Designing a minibinder against MraZ

The target is the transcriptional regulator MraZ from Finegoldia magna, and the binder is a 65-residue protein with three helices. Every statement about binding rests on a predicted rating of the interface, so structures and outcomes alike are computed, not measured.

Target sequence: MFINEYFHNIDSKGRVIMPSKFRDEIGEEFYITKGMDECLFVYPVSAFIQMTEKLNKLSLTRRQARAFSRVFFSGASNQEIDKQGRFLIPQSLRSYADIKKEVAIIGVSNRIEIWDKEKWEQYSNDSSLNYDDLADGLNDLDL

Starting binder: MSEDDMALNILFIYILFTEFAEERGDRDAARRMVRIMQDFADTGDAERAMRRMKRLMREYFRRNR

Predicted structure:
Amino acid sequence: MFINEYFHNIDSKGRVIMPSKFRDEIGEEFYITKGMDECLFVYPVSAFIQMTEKLNKLSLTRRQARAFSRVFFSGASNQEIDKQGRFLIPQSLRSYADIKKEVAIIGVSNRIEIWDKEKWEQYSNDSSLNYDDLADGLNDLDL
Amino acid sequence: MSEDDMALNILFIYILFTEFAEERGDRDAARRMVRIMQDFADTGDAERAMRRMKRLMREYFRRNR
Repeated sequence: MFINEYFHNIDSKGRVIMPSKFRDEIGEEFYITKGMDECLFVYPVSAFIQMTEKLNKLSLTRRQARAFSRVFFSGASNQEIDKQGRFLIPQSLRSYADIKKEVAIIGVSNRIEIWDKEKWEQYSNDSSLNYDDLADGLNDLDL
Repeated sequence: MSEDDMALNILFIYILFTEFAEERGDRDAARRMVRIMQDFADTGDAERAMRRMKRLMREYFRRNR
């Protein structure tokens, strides 16, 4: 279970330290994906696979399956922690999340979220005014 | 927000809510979310899907407080 908030700088190559408290549970390999609210989601390999199995409940044509695969998987990145405890956030994902110099690395139970630090501080401090397309129901899921 | 970003959000709502409901044994709520997602897959109507997902979640959490 991932909990707590950590803050680190991203280096010029796009690498950031994985909090030591997260390393055992996230494993040697993990996936980074686009997340909701212009952040990034990070999953252990097994959790990523289990998450994608929810698509098996759908009766998809080949065209529909290709479209969903493009949306979900084309931005996903398999990463690992190096000897210095760092991992790479690919440039396309940094652009998606508008990551500048500092990142917030957030434990959210079964996943890690990566945010631009300033955006995270605004989001977490402005809970009564969090307007997005995802609505109130999603906030309840994060309880 | 791009069309792909909207589809990504809908996909995550489907995954997260379905997992949440199944963990609590709420098979009916999970099945209703699958139906909404299947309709989105068939029609591509993101606004309808988002509206139906919001309604389902709002009703579910109101009842299960």

The site combines a hydrophobic surface, including target Met36, Phe41, Met51, Leu58, Phe68, Val71 and Phe72, with polar residues such as Lys54, Lys57 and Gln64. The starting binder meets it with its first two helices. Each candidate changes the template, the best binder so far, which is initially the starting design.

The first candidate is Ala41Gln, in helix 2, where the alanine rests against target Phe68 and its backbone hydrogen-bonds to target Gln64. Predicted affinity falls sharply. The binder can no longer be placed reliably, so new contacts are unknown, but glutamine may be too large for this spot.

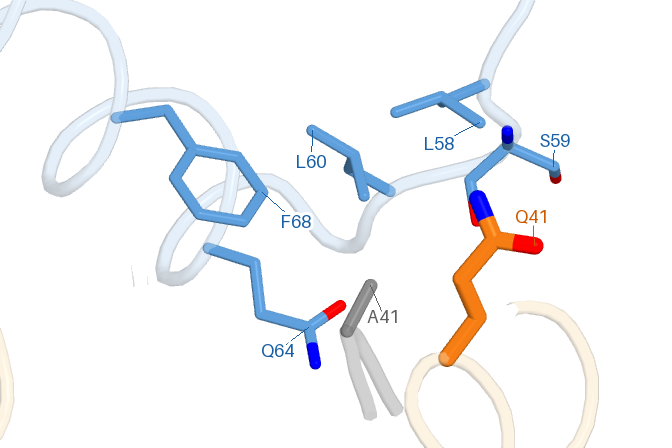
Ala41Gln, with the old side chain gray, the new one orange, and target Leu58, Ser59, Leu60, Gln64 and Phe68 blue. The close-ups each come from a single predicted structure, whose polar contacts are dashed; the text counts only contacts that most of the models share.

Phe20Val shrinks a helix 1 residue that has no consistent target contact. Predicted affinity is essentially unchanged, and the template stays. Valine finds no partner either, which probably explains the indifference.

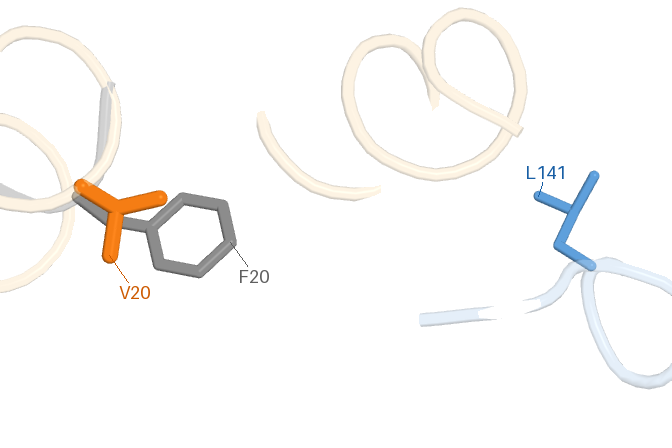
Phe20Val beside target Leu141.

Leu8Met/Ile15Met alters two hydrophobic residues of helix 1. Leu8 touches target Lys34, Val71 and Phe72, while Ile15 touches target Met51, Lys54 and Phe72. The pair is predicted to destabilize the complex. No dependable binding geometry emerges. Flexible methionines may fit less snugly than branched side chains, but neither change can be blamed alone.

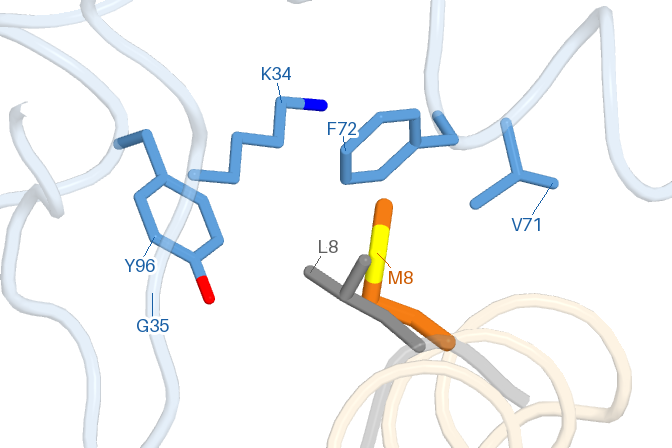
Leu8Met among target Lys34, Gly35, Val71, Phe72 and Tyr96.

In Asp5Gln/Phe61Arg, the helix 1 aspartate being replaced only grazes target Lys34 and Tyr96, and the helix 3 phenylalanine has no regular partner. Predicted affinity rises, and this candidate becomes the template. Gln5 lies against target Tyr96 and hydrogen-bonds to it, while Arg61 meets the oppositely charged target Asp140. Binder Asn9, Ile13 and Phe20 also gain contacts with target Met36, Leu138 and Leu143, respectively. Either new polar residue could be helping to seat the binder.

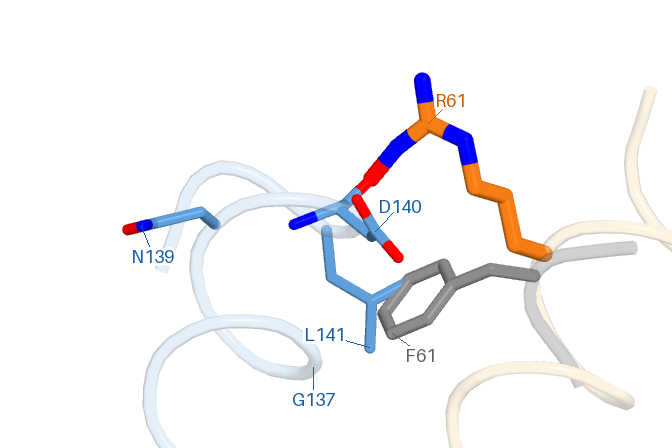
Phe61Arg near target Gly137, Asn139, Asp140 and Leu141.

Phe20Leu replaces a ring that now touches target Leu141 and Leu143. The change is expected to leave affinity about the same and is not kept. Leucine reaches the same partners, suggesting that they do not require an aromatic neighbor.

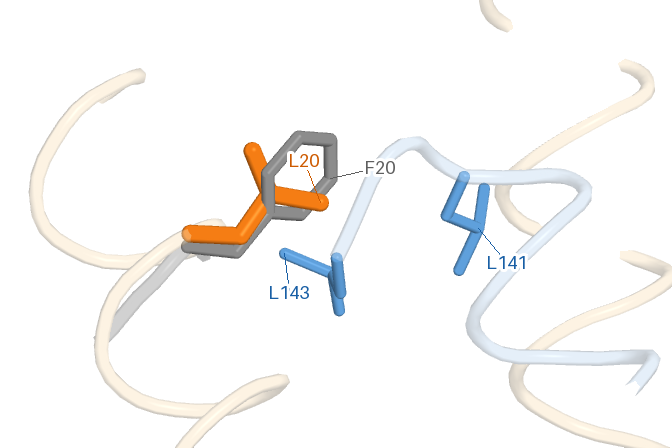
Phe20Leu with target Leu141 and Leu143.

Glu19Asp shortens a helix 1 acid that just brushes target Lys54. Predicted affinity holds level, so the template stands. Aspartate sits against that lysine and forms a salt bridge, perhaps gaining only enough to repay the cost of shedding water.

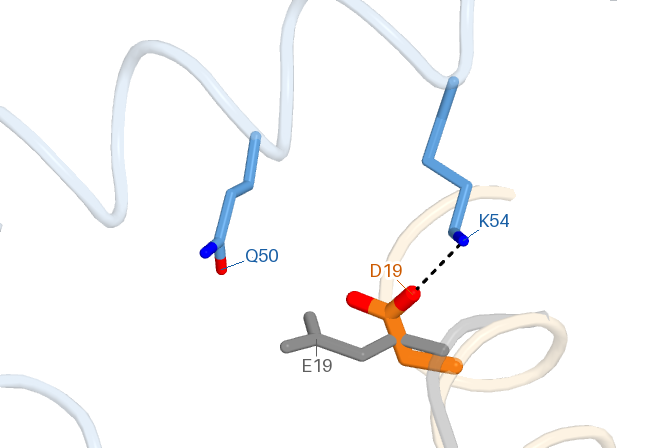
Glu19Asp beside target Gln50 and Lys54.

Leu8Met/Glu19Lys replaces the leucine against target Lys34, Val71 and Phe72 and reverses the charge near target Lys54. Predicted affinity is lower. Met8 loses target Phe72, although binder Leu11 picks it up, and Lys19 only skims target Gln50, Lys54 and Asn110. Poorer packing or charge repulsion could be responsible. Both candidates containing Leu8Met fare worse, though neither isolates it.

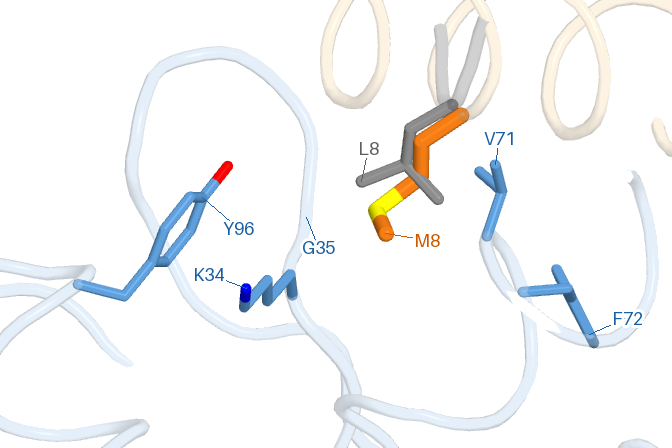
Leu8Met with target Lys34, Gly35, Val71, Phe72 and Tyr96.

Glu22Ile puts a hydrophobic residue in place of the helix 1 glutamate that forms salt bridges with target Lys54 and Lys57. This is expected to reduce affinity greatly. Isoleucine makes no lasting contact, and packing shifts around binder Leu11 and Phe12. The likely cost is the lost pairing with the lysines.

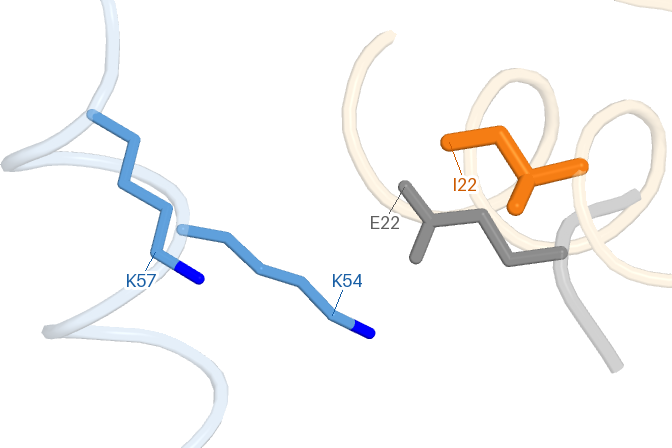
Glu22Ile near target Lys54 and Lys57.

Ile13Met/Met50Thr changes a helix 1 residue touching target Leu134 and Leu138 and a helix 3 residue touching target Leu134. Predicted affinity hardly moves, and neither change is kept. Met13 only grazes target Met36 and Leu138, Thr50 has no stable partner, and binder Met57 loses target Gly137 and Leu141. These particular contacts appear to contribute little.

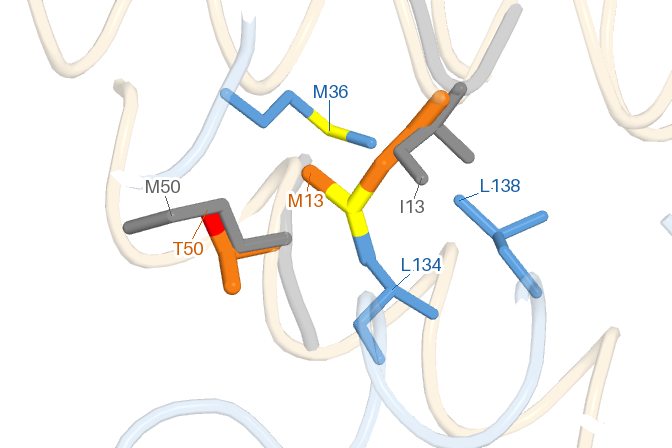
Ile13Met/Met50Thr with target Met36, Leu134 and Leu138.

Ala41Leu enlarges the alanine beside target Phe68 and Gln64. It is predicted to destabilize the complex. Leucine keeps the backbone hydrogen bond and the ring contact and adds target Leu58 and Leu60, but binder Ala7 and Leu11 lose target Val71, and binder Phe12 loses target Met51. Together with the glutamine result, this suggests that bulk here pushes helix 1 out of position.

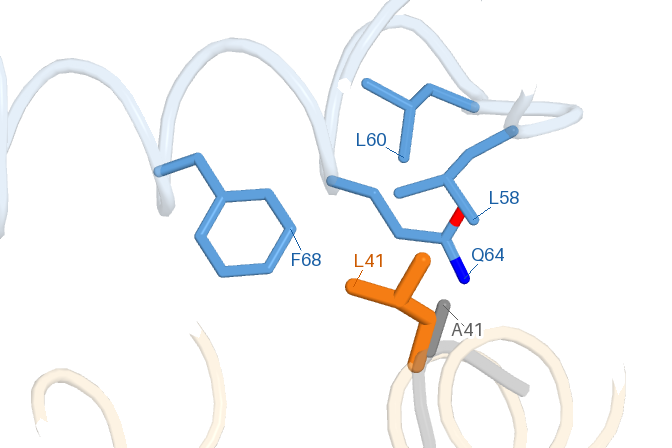
Ala41Leu among target Leu58, Leu60, Gln64 and Phe68.

Met1Lys/Ile10Lys replaces the terminal methionine, which brushes target Asp132, and a helix 1 isoleucine without a consistent partner. Predicted affinity falls. Lys1 makes glancing contacts with target Met36, Asp37, Tyr131 and Asp132, as Lys10 does with target Leu134. The contacts do not explain the decline.

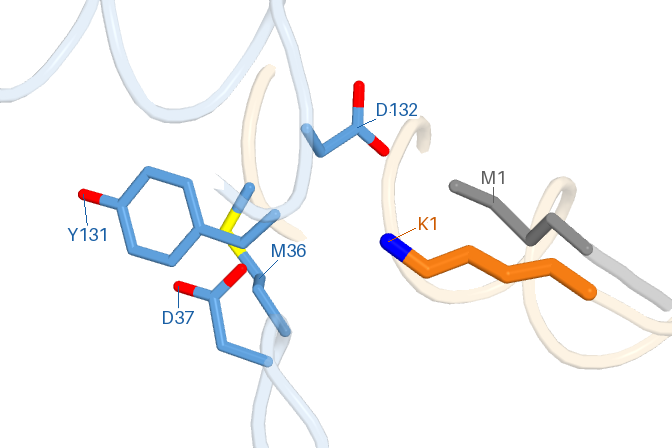
Met1Lys near target Met36, Asp37, Tyr131 and Asp132.

Leu11Phe/Tyr14Asp alters the middle of helix 1. Leu11 contacts target Phe68 and Val71, while Tyr14 lies against target Lys54 and Leu58 and hydrogen-bonds to that lysine's backbone. Predicted affinity is far lower. The binder's placement becomes uncertain. Phenylalanine may crowd the interface, and aspartate lacks tyrosine's reach and nonpolar surface, but their effects cannot be separated.

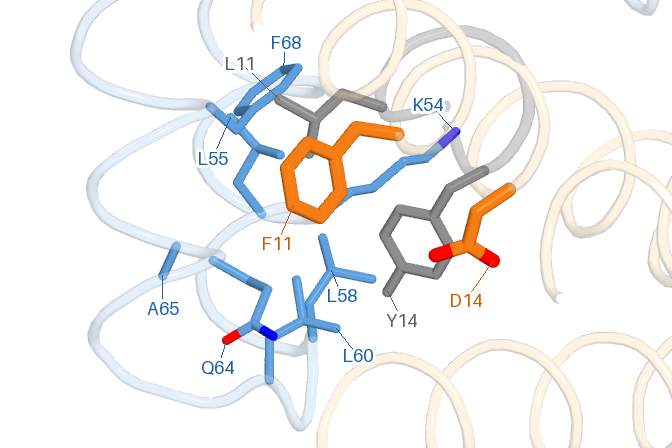
Leu11Phe/Tyr14Asp with target residues including Lys54, Leu55, Leu58 and Phe68.

Glu22Gln neutralizes the glutamate paired with target Lys54 and Lys57 while roughly preserving its shape. The change is expected to reduce affinity. Glutamine holds neither lysine, and binder Ile15 loses target Lys54 and Phe72. Since both isoleucine and this close mimic fall short, the negative charge probably matters.

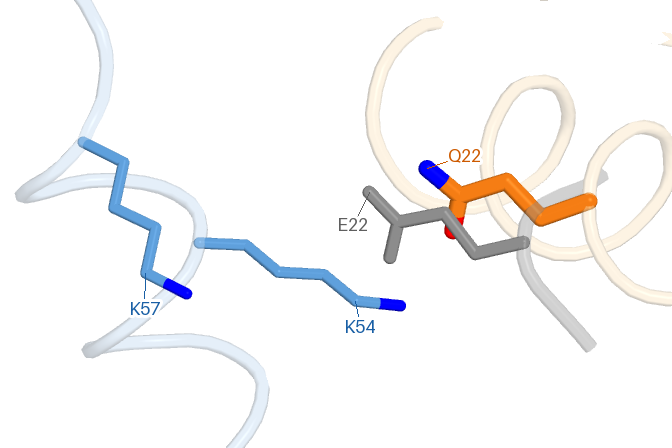
Glu22Gln beside target Lys54 and Lys57.

Gln38Ile/Arg61Tyr replaces a helix 2 glutamine that touches target Ser59 and hydrogen-bonds to its backbone, along with the arginine against target Asp140. Predicted affinity drops. Ile38 has no persistent contact, Tyr61 merely brushes target Leu141, and helix 1 loses some hydrophobic contacts. Removing either polar pairing could account for the result.

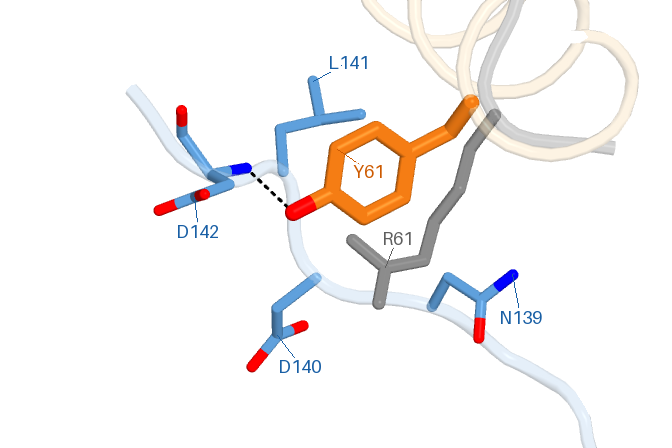
Arg61Tyr near target Asn139, Asp140, Leu141 and Asp142.

Ile15Tyr/Phe20Ser changes the isoleucine against target Met51, Lys54 and Phe72 and the phenylalanine against target Leu141 and Leu143. Together they are predicted to destabilize the complex. Tyr15 keeps target Met51 and Lys54 but loses Phe72, and Ser20 scarcely reaches the leucines. Earlier tolerance at position 20 casts suspicion on the tyrosine, although serine is more polar than valine or leucine and may also contribute.

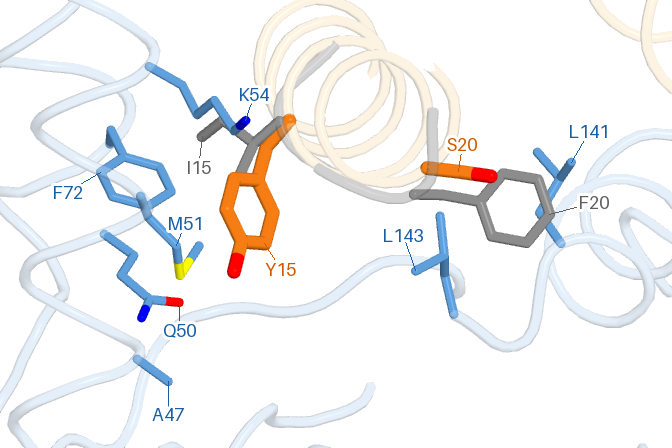
Ile15Tyr/Phe20Ser with target residues including Met51, Lys54, Phe72, Leu141 and Leu143.

In Glu19Thr/Met53Gln, the original glutamate grazes target Lys54 and the helix 3 methionine grazes target Leu134. The pair is expected to enhance affinity, and this candidate becomes the template. Thr19 still only skims the lysine, and Gln53 has no regular partner. Binder Leu11, Ile15 and Ala41 gain packing with target Phe72, Leu55 and Gln64, respectively, while binder Glu22 loses its bridge to target Lys57. The benefit may be indirect, through altered seating, and cannot be assigned to either change.

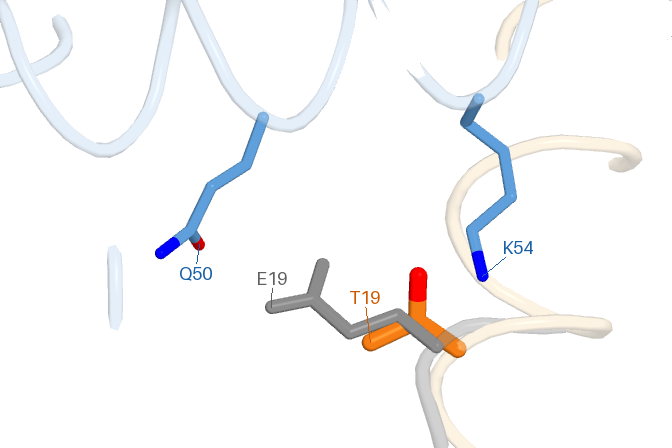
Glu19Thr beside target Gln50 and Lys54.

Tyr14Trp enlarges the ring that lies against target Lys54, Leu55 and Leu58 and hydrogen-bonds to the lysine's backbone. Predicted affinity falls steeply. Tryptophan keeps those neighbors but loses the hydrogen bond, and a new one from binder Thr18 to target Lys54 does not compensate. Tyrosine's hydroxyl probably matters, though its smaller ring may also fit better.

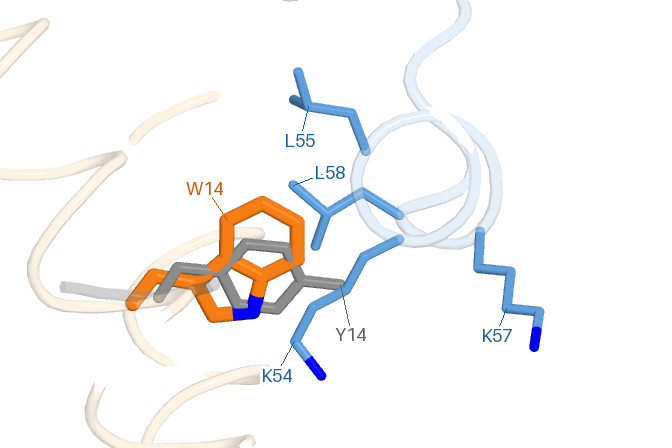
Tyr14Trp among target Lys54, Leu55, Lys57 and Leu58.

Phe12Trp enlarges the helix 1 ring surrounded by target Met36, Phe41, Met51 and Phe72. It is predicted to stabilize the complex and is carried forward. Tryptophan retains those partners, adds target Thr33, Gly35 and Tyr43, and hydrogen-bonds to the backbone of target Lys34. Binder Glu22 also regains its bridge to target Lys57. The indole likely fills the pocket more fully while supplying a hydrogen bond donor that phenylalanine lacks.

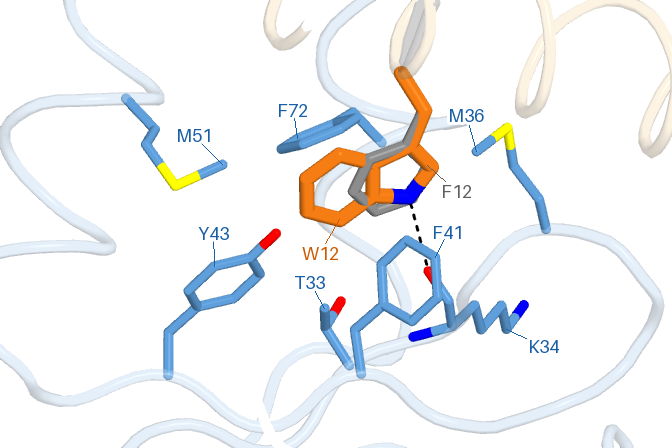
Phe12Trp among target Thr33, Lys34, Met36, Phe41, Tyr43, Met51 and Phe72.

This candidate is the best overall. It carries Asp5Gln/Phe12Trp/Glu19Thr/Met53Gln/Phe61Arg, and its predicted affinity is far higher than that of the starting design.

Final binder: MSEDQMALNILWIYILFTTFAEERGDRDAARRMVRIMQDFADTGDAERAMRRQKRLMREYRRRNR

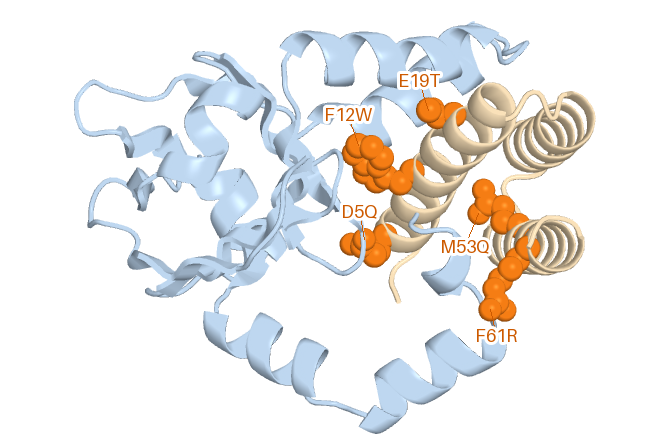
The final complex, with the target pale blue, the binder pale orange, and side chains that differ from the start as orange spheres.

The predictions favor a binder whose first helix carries most of the interface. The clearest preferences are tryptophan at position 12 and tyrosine at 14, each combining ring packing with a hydrogen bond to the target backbone, and glutamate at 22 facing target Lys54 and Lys57. Branched hydrophobic residues at binder positions 8, 11 and 15 appear to suit the surface around target Phe72, though that evidence comes from paired changes.

In helix 2, the predictions favor a small alanine at 41. With less certainty, they favor binder Gln38, Gln5 and Arg61 as polar partners for target Ser59, Tyr96 and Asp140, respectively, and binder Thr19 and Gln53 as a pair. Binder position 20 tolerates smaller hydrophobic residues. The changes to avoid are adding bulk at 41, removing the charge at 22 and replacing the tyrosine at 14, even with a larger ring that touches the same target residues.